The target was a eukaryotic thioredoxin.

Target sequence: MWQRITITMGGSVVYIKSEEQFNEIIGAGKPVVIDFTATWCGPCQRIAPFFEELSTKYPSVTFVKVDVDEMDTISGNCGVRCMPTFLVYKDGKAQADGRLEGASPDALEELVKKFA

Starting nanobody (VHH) sequence, numbered sequentially: EVQLVESGGGLVQPGGSLRLSCAASGRTDSLTAMAWFRQAPGQEREFVAGIILIGDLKLYADSVRGRFTNSRDNSKNTLYLQMNSLRAEDTAVYYCAAGEPLSRKRIRNPNLYDYWGQGTLVTVSS

The predicted pose of the binder on its target:
Amino acid sequence: MWQRITITMGGSVVYIKSEEQFNEIIGAGKPVVIDFTATWCGPCQRIAPFFEELSTKYPSVTFVKVDVDEMDTISGNCGVRCMPTFLVYKDGKAQADGRLEGASPDALEELVKKFA
Amino acid sequence: EVQLVESGGGLVQPGGSLRLSCAASGRTDSLTAMAWFRQAPGQEREFVAGIILIGDLKLYADSVRGRFTNSRDNSKNTLYLQMNSLRAEDTAVYYCAAGEPLSRKRIRNPNLYDYWGQGTLVTVSS
Repeated sequence: MWQRITITMGGSVVYIKSEEQFNEIIGAGKPVVIDFTATWCGPCQRIAPFFEELSTKYPSVTFVKVDVDEMDTISGNCGVRCMPTFLVYKDGKAQADGRLEGASPDALEELVKKFA
Repeated sequence: EVQLVESGGGLVQPGGSLRLSCAASGRTDSLTAMAWFRQAPGQEREFVAGIILIGDLKLYADSVRGRFTNSRDNSKNTLYLQMNSLRAEDTAVYYCAAGEPLSRKRIRNPNLYDYWGQGTLVTVSS
């Protein structure tokens, strides 16, 4: 039995396609970690596989990606000034100690652990 | 506390070329984008070209694509606009702007830039 179990590392990351979807997710009751990203951002692309990995490791947290070109209103309202930026929402509110700027895997995992 | 100084404007014949420079000084390390805007008499300022500094993403207005090239040096202190194949409709005061817009859409919006130069006049006339 155990030898036949294949762990599929499919991403559980939600890609935001609308403001309505975003608002529903941040209000749904679980902590939310948001990855603000862009296709032209090298550091963002390099950390993306690790962000996906964390989404399977910490199922108590909802992992979300926001593309700043697709969802510029969301990124603007969240005060995104560099990339990648990671923000944590809990109970519909951005957490003051839930902001990380830059592509540090260790810092990102520490951020997720804090709210998991 | 960022100062921007444009130079390189002047009178040129149609089909000619000019290179504009924008020297930035002060506390430039928080800037995420720099751009060129232009304003003809009686018109609103319009986006010409811009750079999102992270990733070196260069963007152009449709009216100048293929004719103008935006660039900067390694120090990130000077933004250049190489203008080729100039036309009469390119006549305007050209402004350098700097600030924190972080998307393809936002970089084109003049209201999102905190710092502006005083402008340099480009006249294209035979």

All structures and binding effects were predicted from computer-generated models of the interface, and none was measured.

## Candidate 1: L57->H

In this model, L57->H in the binder's CDR2 appeared to weaken binding. Leucine had rested against W40, a tryptophan in a target loop, whereas the histidine variant could not be placed reliably on the target. A more polar ring may have been a poor substitute for an aliphatic side chain against the indole. The starting sequence remained the working design.

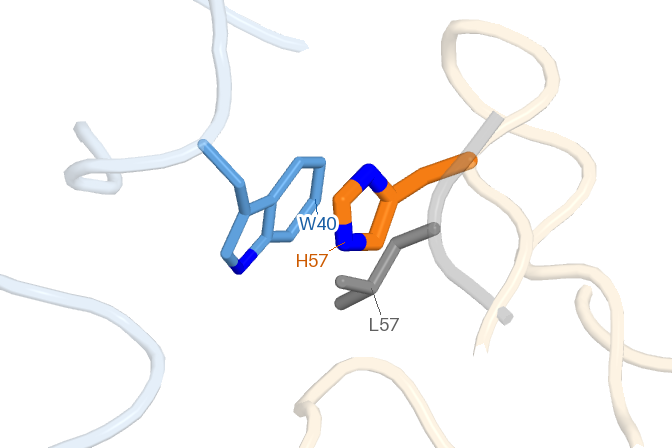
The L57->H change beside target W40, with the old side chain in gray, the new one in orange and the target in blue. Dashes in these pictures mark polar contacts in a single prediction; a bond that most other predictions lack is treated as absent in the text.

## Candidate 2: E100->F

Carrying E100->F in CDR3, the nanobody was predicted to be a far stronger binder. Glutamate had lain against target R81 and formed a salt bridge with it. Phenylalanine made no consistent target contact, but binder L102 now reached target M83. Its own contacts did not explain the gain, although a hydrophobic ring may have helped to organise CDR3. This candidate became the working design.

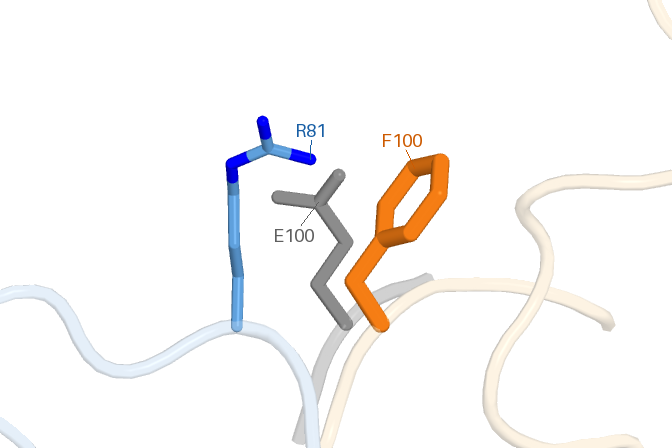
The E100->F change, shown with target R81.

## Candidate 3: R104->L

R104->L in CDR3 rendered the binder much less potent in the prediction. Arginine had engaged target D69 through a salt bridge, close packing and a backbone hydrogen bond. With leucine, which cannot pair with a carboxylate, no dependable binding arrangement emerged. The charge pair therefore seemed important, and R104 was retained.

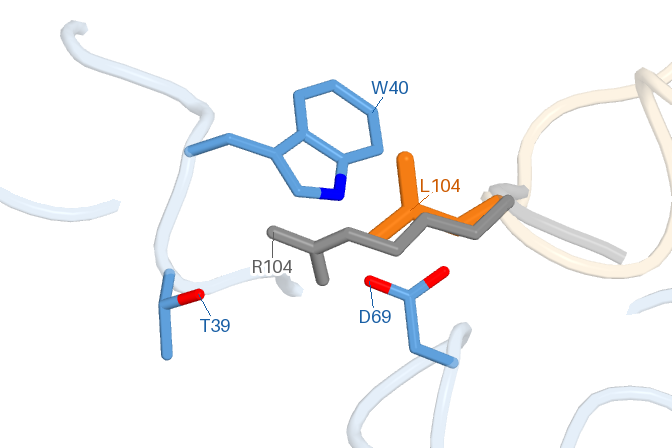
The R104->L change, shown with target T39, W40 and D69.

## Candidate 4: G55->D

For the modelled complex, G55->D in CDR2 was an affinity-reducing change. Glycine had only grazed target W40. Aspartate packed against it and hydrogen-bonded to the backbone of target G42, while binder R104 also came into contact with W40. These additions did not account for the loss. The cost of partly burying a charge, or of giving up glycine's backbone freedom, may have outweighed them. Glycine stayed.

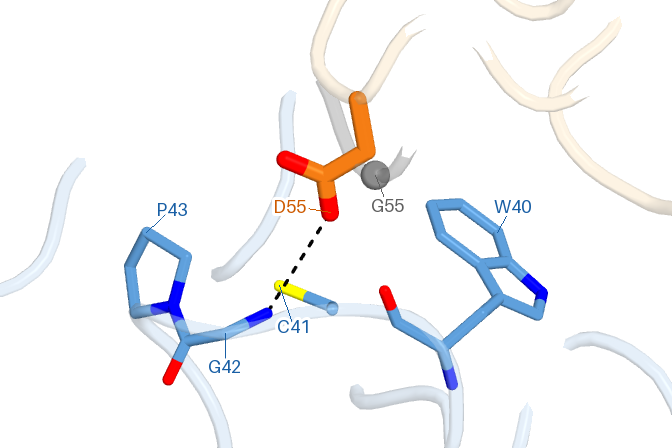
The G55->D change, shown with target W40, C41, G42 and P43.

## Candidate 5: T32->V

T32->V in CDR1 appeared, in this model, to leave binding about where it was. Threonine and valine are similarly shaped, and each merely brushed target R81. Exchanging the hydroxyl for a methyl group made little difference, which suggested that threonine's hydroxyl had contributed little. The change was not carried forward.

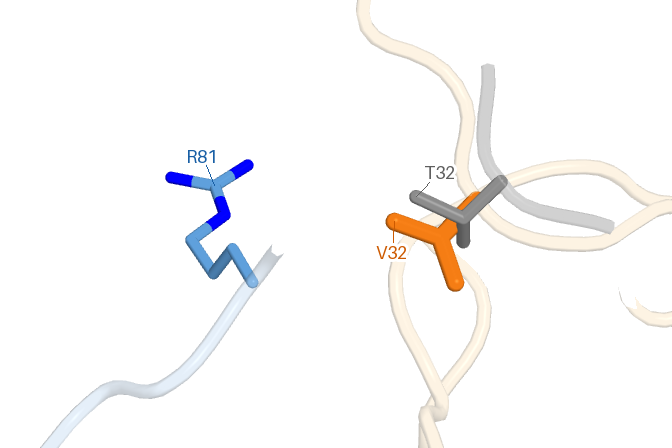
The T32->V change, shown with target R81.

## Candidate 6: R104->H

With R104->H, the nanobody was expected to be a far weaker binder than the working design. Arginine's interactions with target D69 gave way to a complex whose geometry was uncertain. Histidine is shorter and mostly uncharged at neutral pH, so, like leucine, it probably could not replace the salt bridge. The working design kept its arginine.

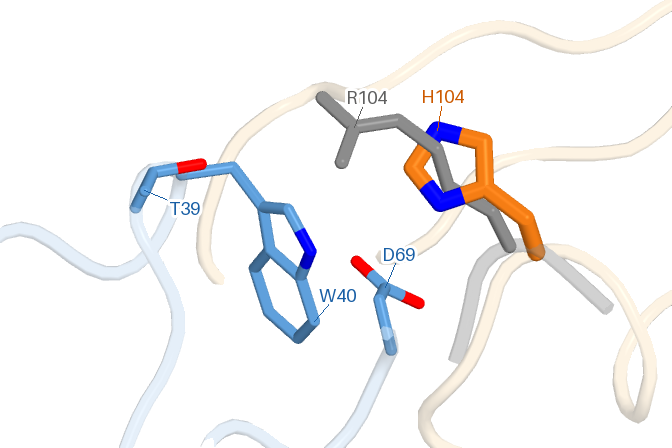
The R104->H change, shown with target T39, W40 and D69.

## Candidate 7: S103->R

S103->R in CDR3 sharply lowered the binder's computed potency. Serine had sat against V68 and D69 in a target loop, and the arginine variant found no convincing position on the target. Although the nearby acidic residues might seem to invite a positive charge, the site probably lacked room for so long a side chain. The change was discarded.

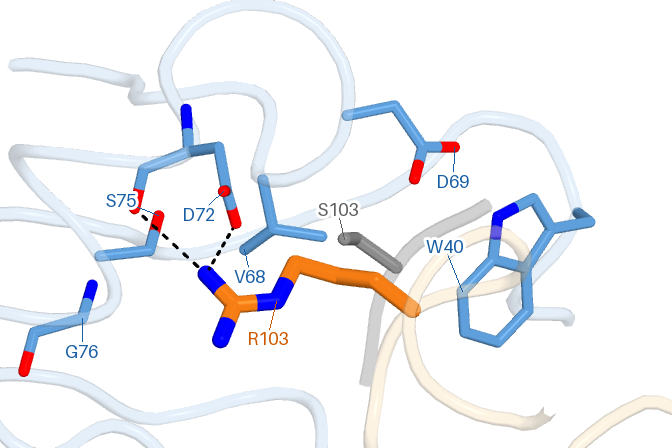
The S103->R change, shown with target W40, V68, D69, D72, S75 and G76.

## Candidate 8: R106->T

The CDR3 change R106->T reduced the predicted affinity of the complex. Arginine had packed against D72, in a target helix, and formed a salt bridge with it. Threonine preserved only the packing. Binder K105 took up a salt bridge to D72, but this apparently did not make up for losing the long, cationic side chain at position 106. R106 was kept.

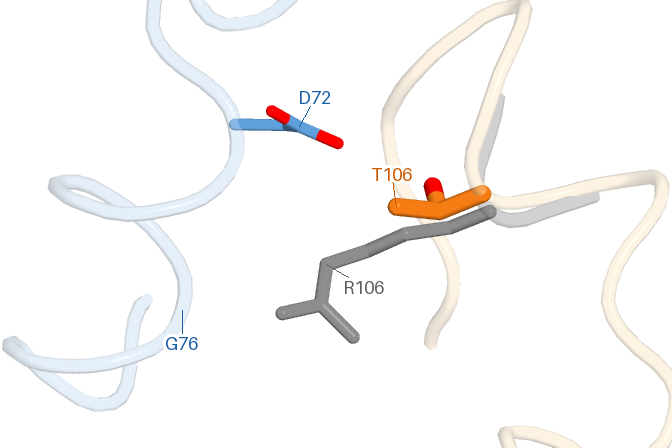
The R106->T change, shown with target D72 and G76.

## Candidate 9: L57->W

In the model, L57->W appeared to leave the binder far worse at binding the target. Leucine's contact with target W40 was not replaced by any credible aromatic stacking, since the complex could no longer be modelled with confidence. Taken with the histidine result, this suggested that a flexible aliphatic group suited the site better than a rigid ring. Leucine remained.

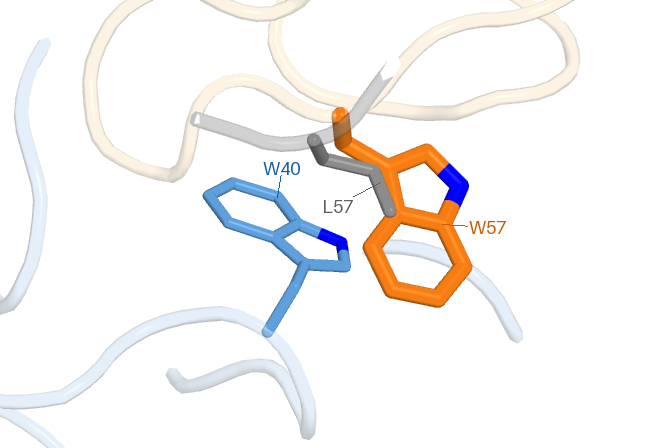
The L57->W change, shown with target W40.

## Candidate 10: T32->S

Carrying T32->S, the nanobody was predicted to bind far more strongly than the working design. Where threonine had scarcely reached target R81, serine formed a hydrogen bond to its backbone. Removing the methyl group probably let the hydroxyl approach in a way that branched threonine could not, while valine had had no hydroxyl to offer. The working design now carried T32->S + E100->F.

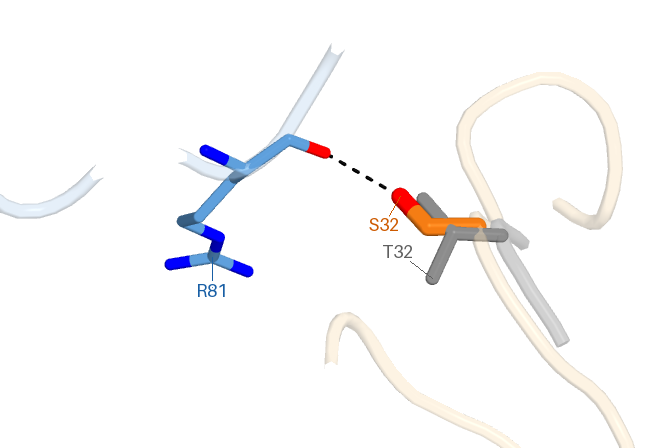
The T32->S change, shown with target R81.

## Candidate 11: R104->I

R104->I made the binder less potent, according to the prediction. Isoleucine still lay against target D69 and kept the backbone hydrogen bond, which needs no particular side chain, but the salt bridge disappeared. Because the other contacts survived, this candidate pointed more directly to the value of the positive charge. It was set aside.

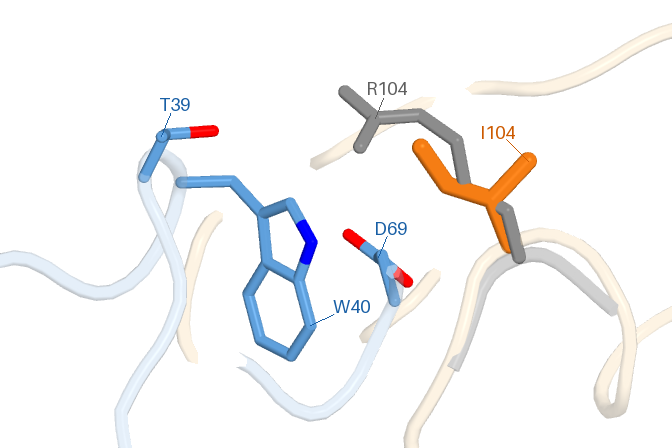
The R104->I change, shown with target T39, W40 and D69.

## Candidate 12: R106->Y

In the computed complex, R106->Y was a strongly affinity-reducing change. Arginine had packed against target D72 in the current working design. Tyrosine did so too and added a hydrogen bond to the D72 backbone, but binder I54 lost its contact with target M83. The bulky ring may have shifted the binder and, like threonine, offered no positive charge to this acidic site. Arginine was retained.

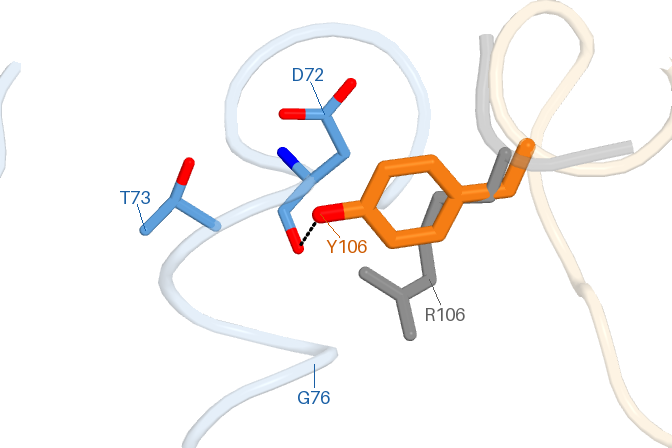
The R106->Y change, shown with target D72, T73 and G76.

## Candidate 13: L102->V

L102->V in CDR3 appeared to improve binding in this model. Valine covered the same target loop residues as leucine, namely V80, R81, C82 and M83. The differences arose at target D72, which gained a hydrogen bond from binder S103, as well as a salt bridge and a hydrogen bond to its backbone from binder R106. The shorter side chain may have let CDR3 settle closer without sacrificing hydrophobic contact. The working design became T32->S + E100->F + L102->V.

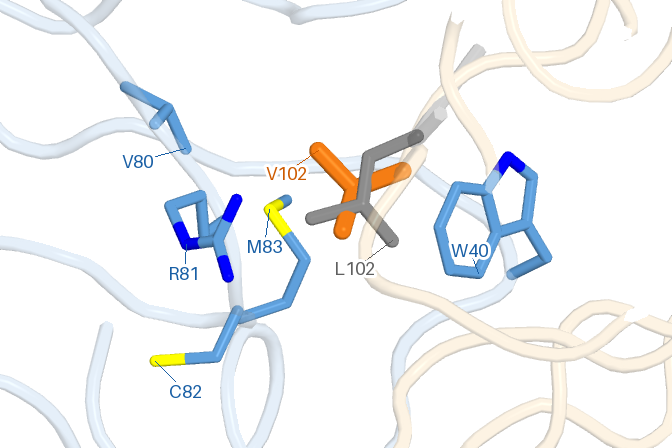
The L102->V change, shown with target W40, V80, R81, C82 and M83.

## Candidate 14: G55->L

Bearing G55->L, the nanobody was expected to be a much weaker binder. Glycine had made only glancing contact with target W40, and introducing leucine left the binding mode unresolved. Since an acidic and a hydrophobic replacement had both fared worse, this position probably needed glycine's small size or backbone flexibility. The change was not adopted.

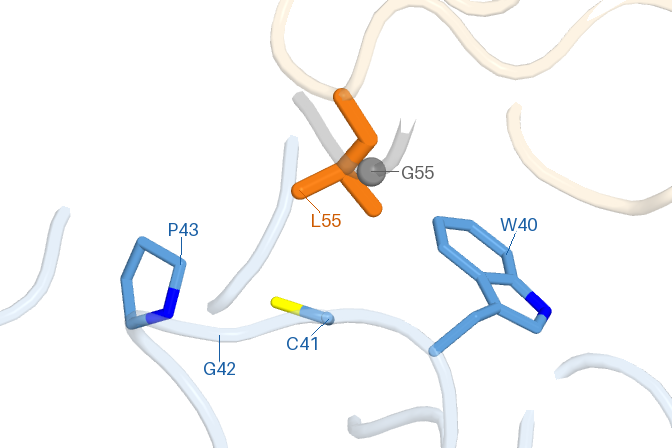
The G55->L change, shown with target W40, C41, G42 and P43.

## Candidate 15: K105->R

K105->R in CDR3 left the binder's predicted potency essentially unaltered. Lysine and arginine both rested against target D72, and the guanidinium group added no new interaction. Either long, basic side chain seemed acceptable beside this acidic residue. The working design kept lysine.

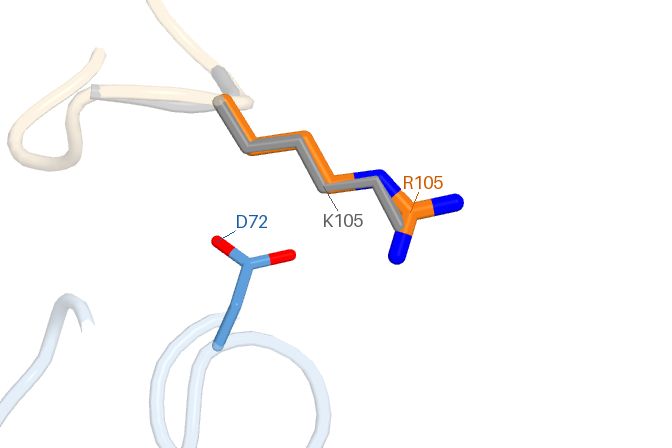
The K105->R change, shown with target D72.

## Candidate 16: R104->L

Made again in the current working design, R104->L lowered the modelled affinity. Leucine preserved the packing and backbone hydrogen bond with target D69 but lost the salt bridge, and binder I54 no longer touched target M83. The penalty was milder than in candidate 3, perhaps because S32 and V102 now helped to hold the binder in place. Arginine was again retained.

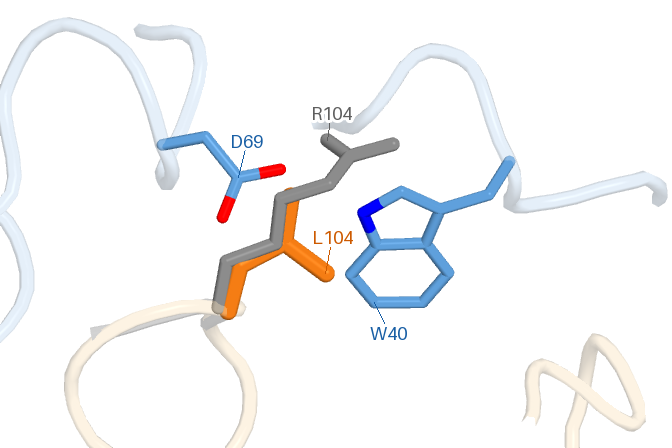
The R104->L change, shown with target W40 and D69.

## Candidate 17: D114->E

In this model, D114->E in CDR3 appeared to leave binding no better or worse. Aspartate and glutamate each formed a salt bridge with target R81, whose flexible side chain could presumably accommodate either length. Binder R106 lost its hydrogen bond to the backbone of target D72, at no evident cost. The change was not taken forward.

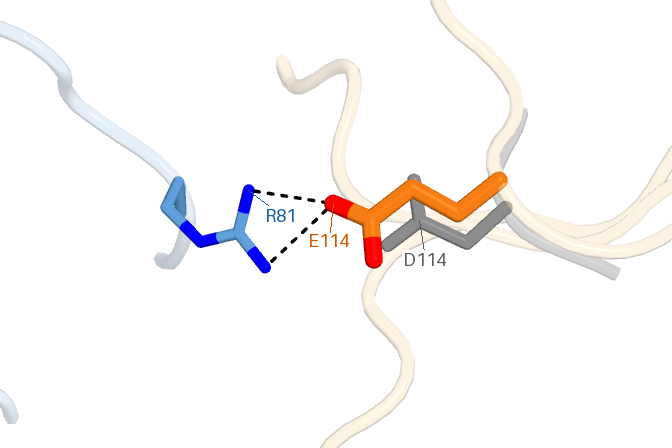
The D114->E change, shown with target R81.

## Candidate 18: S32->N

With S32->N, the nanobody was predicted to be a weaker binder than the working design. Serine's hydrogen bond to the backbone of target R81 was lost, and asparagine only skimmed target R81, C82 and M83. Binder V102 gained contact with target V68, which did not compensate. As with threonine and valine, the larger side chain seemed unable to reproduce serine's geometry, and serine was kept.

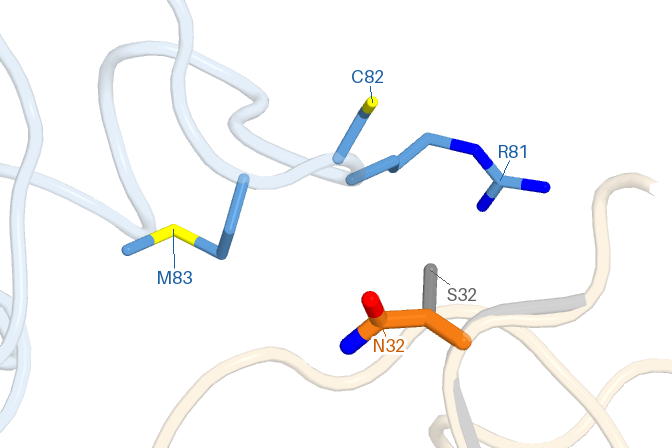
The S32->N change, shown with target R81, C82 and M83.

## The resulting design and the target's preferences

The best design was candidate 13, which carried T32->S + E100->F + L102->V. It was predicted to bind far better than the starting nanobody, and its interface was modelled with confidence.

Final sequence: EVQLVESGGGLVQPGGSLRLSCAASGRTDSLSAMAWFRQAPGQEREFVAGIILIGDLKLYADSVRGRFTNSRDNSKNTLYLQMNSLRAEDTAVYYCAAGFPVSRKRIRNPNLYDYWGQGTLVTVSS

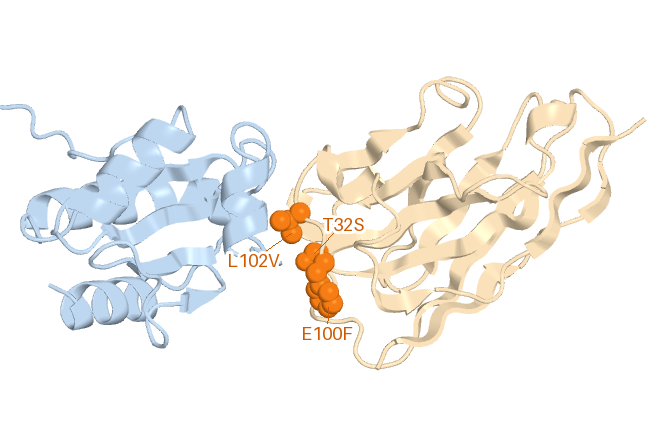
The final complex, with the target in pale blue, the binder in pale orange and the side chains that differ from the start as orange spheres.

Along the target loop from V80 to M83, the predictions favored compact side chains at binder positions 32 and 102: a serine able to hydrogen-bond to the R81 backbone, and a valine to cover the loop. At binder position 100 they favored phenylalanine over glutamate. The ring lay against target R81 in the final model, although that contact had not been consistent when the gain first appeared. An acidic residue of either length at binder position 114 supplied a salt bridge to R81.

At the target's acidic D69 and D72, the predictions favored arginine at binder positions 104 and 106, respectively, and accepted lysine or arginine at 105. Binder position 103 was better as a small serine, touching target V68 and hydrogen-bonding to D72, than as another arginine. Around target W40, the favored surface was aliphatic, formed by binder I52, I54 and L57, with glycine at 55. I54 also reached target P43 and M83, though neither isoleucine was varied.

The predictions thus argued against uncharged replacements at binder positions 104 and 106, aromatic rings at 57, added side-chain bulk at 55 or 103, and residues larger than serine at 32. New contacts alone did not ensure better predicted binding, which seemed to depend on closely fitting side chains and on keeping positive charge opposite the target's aspartates.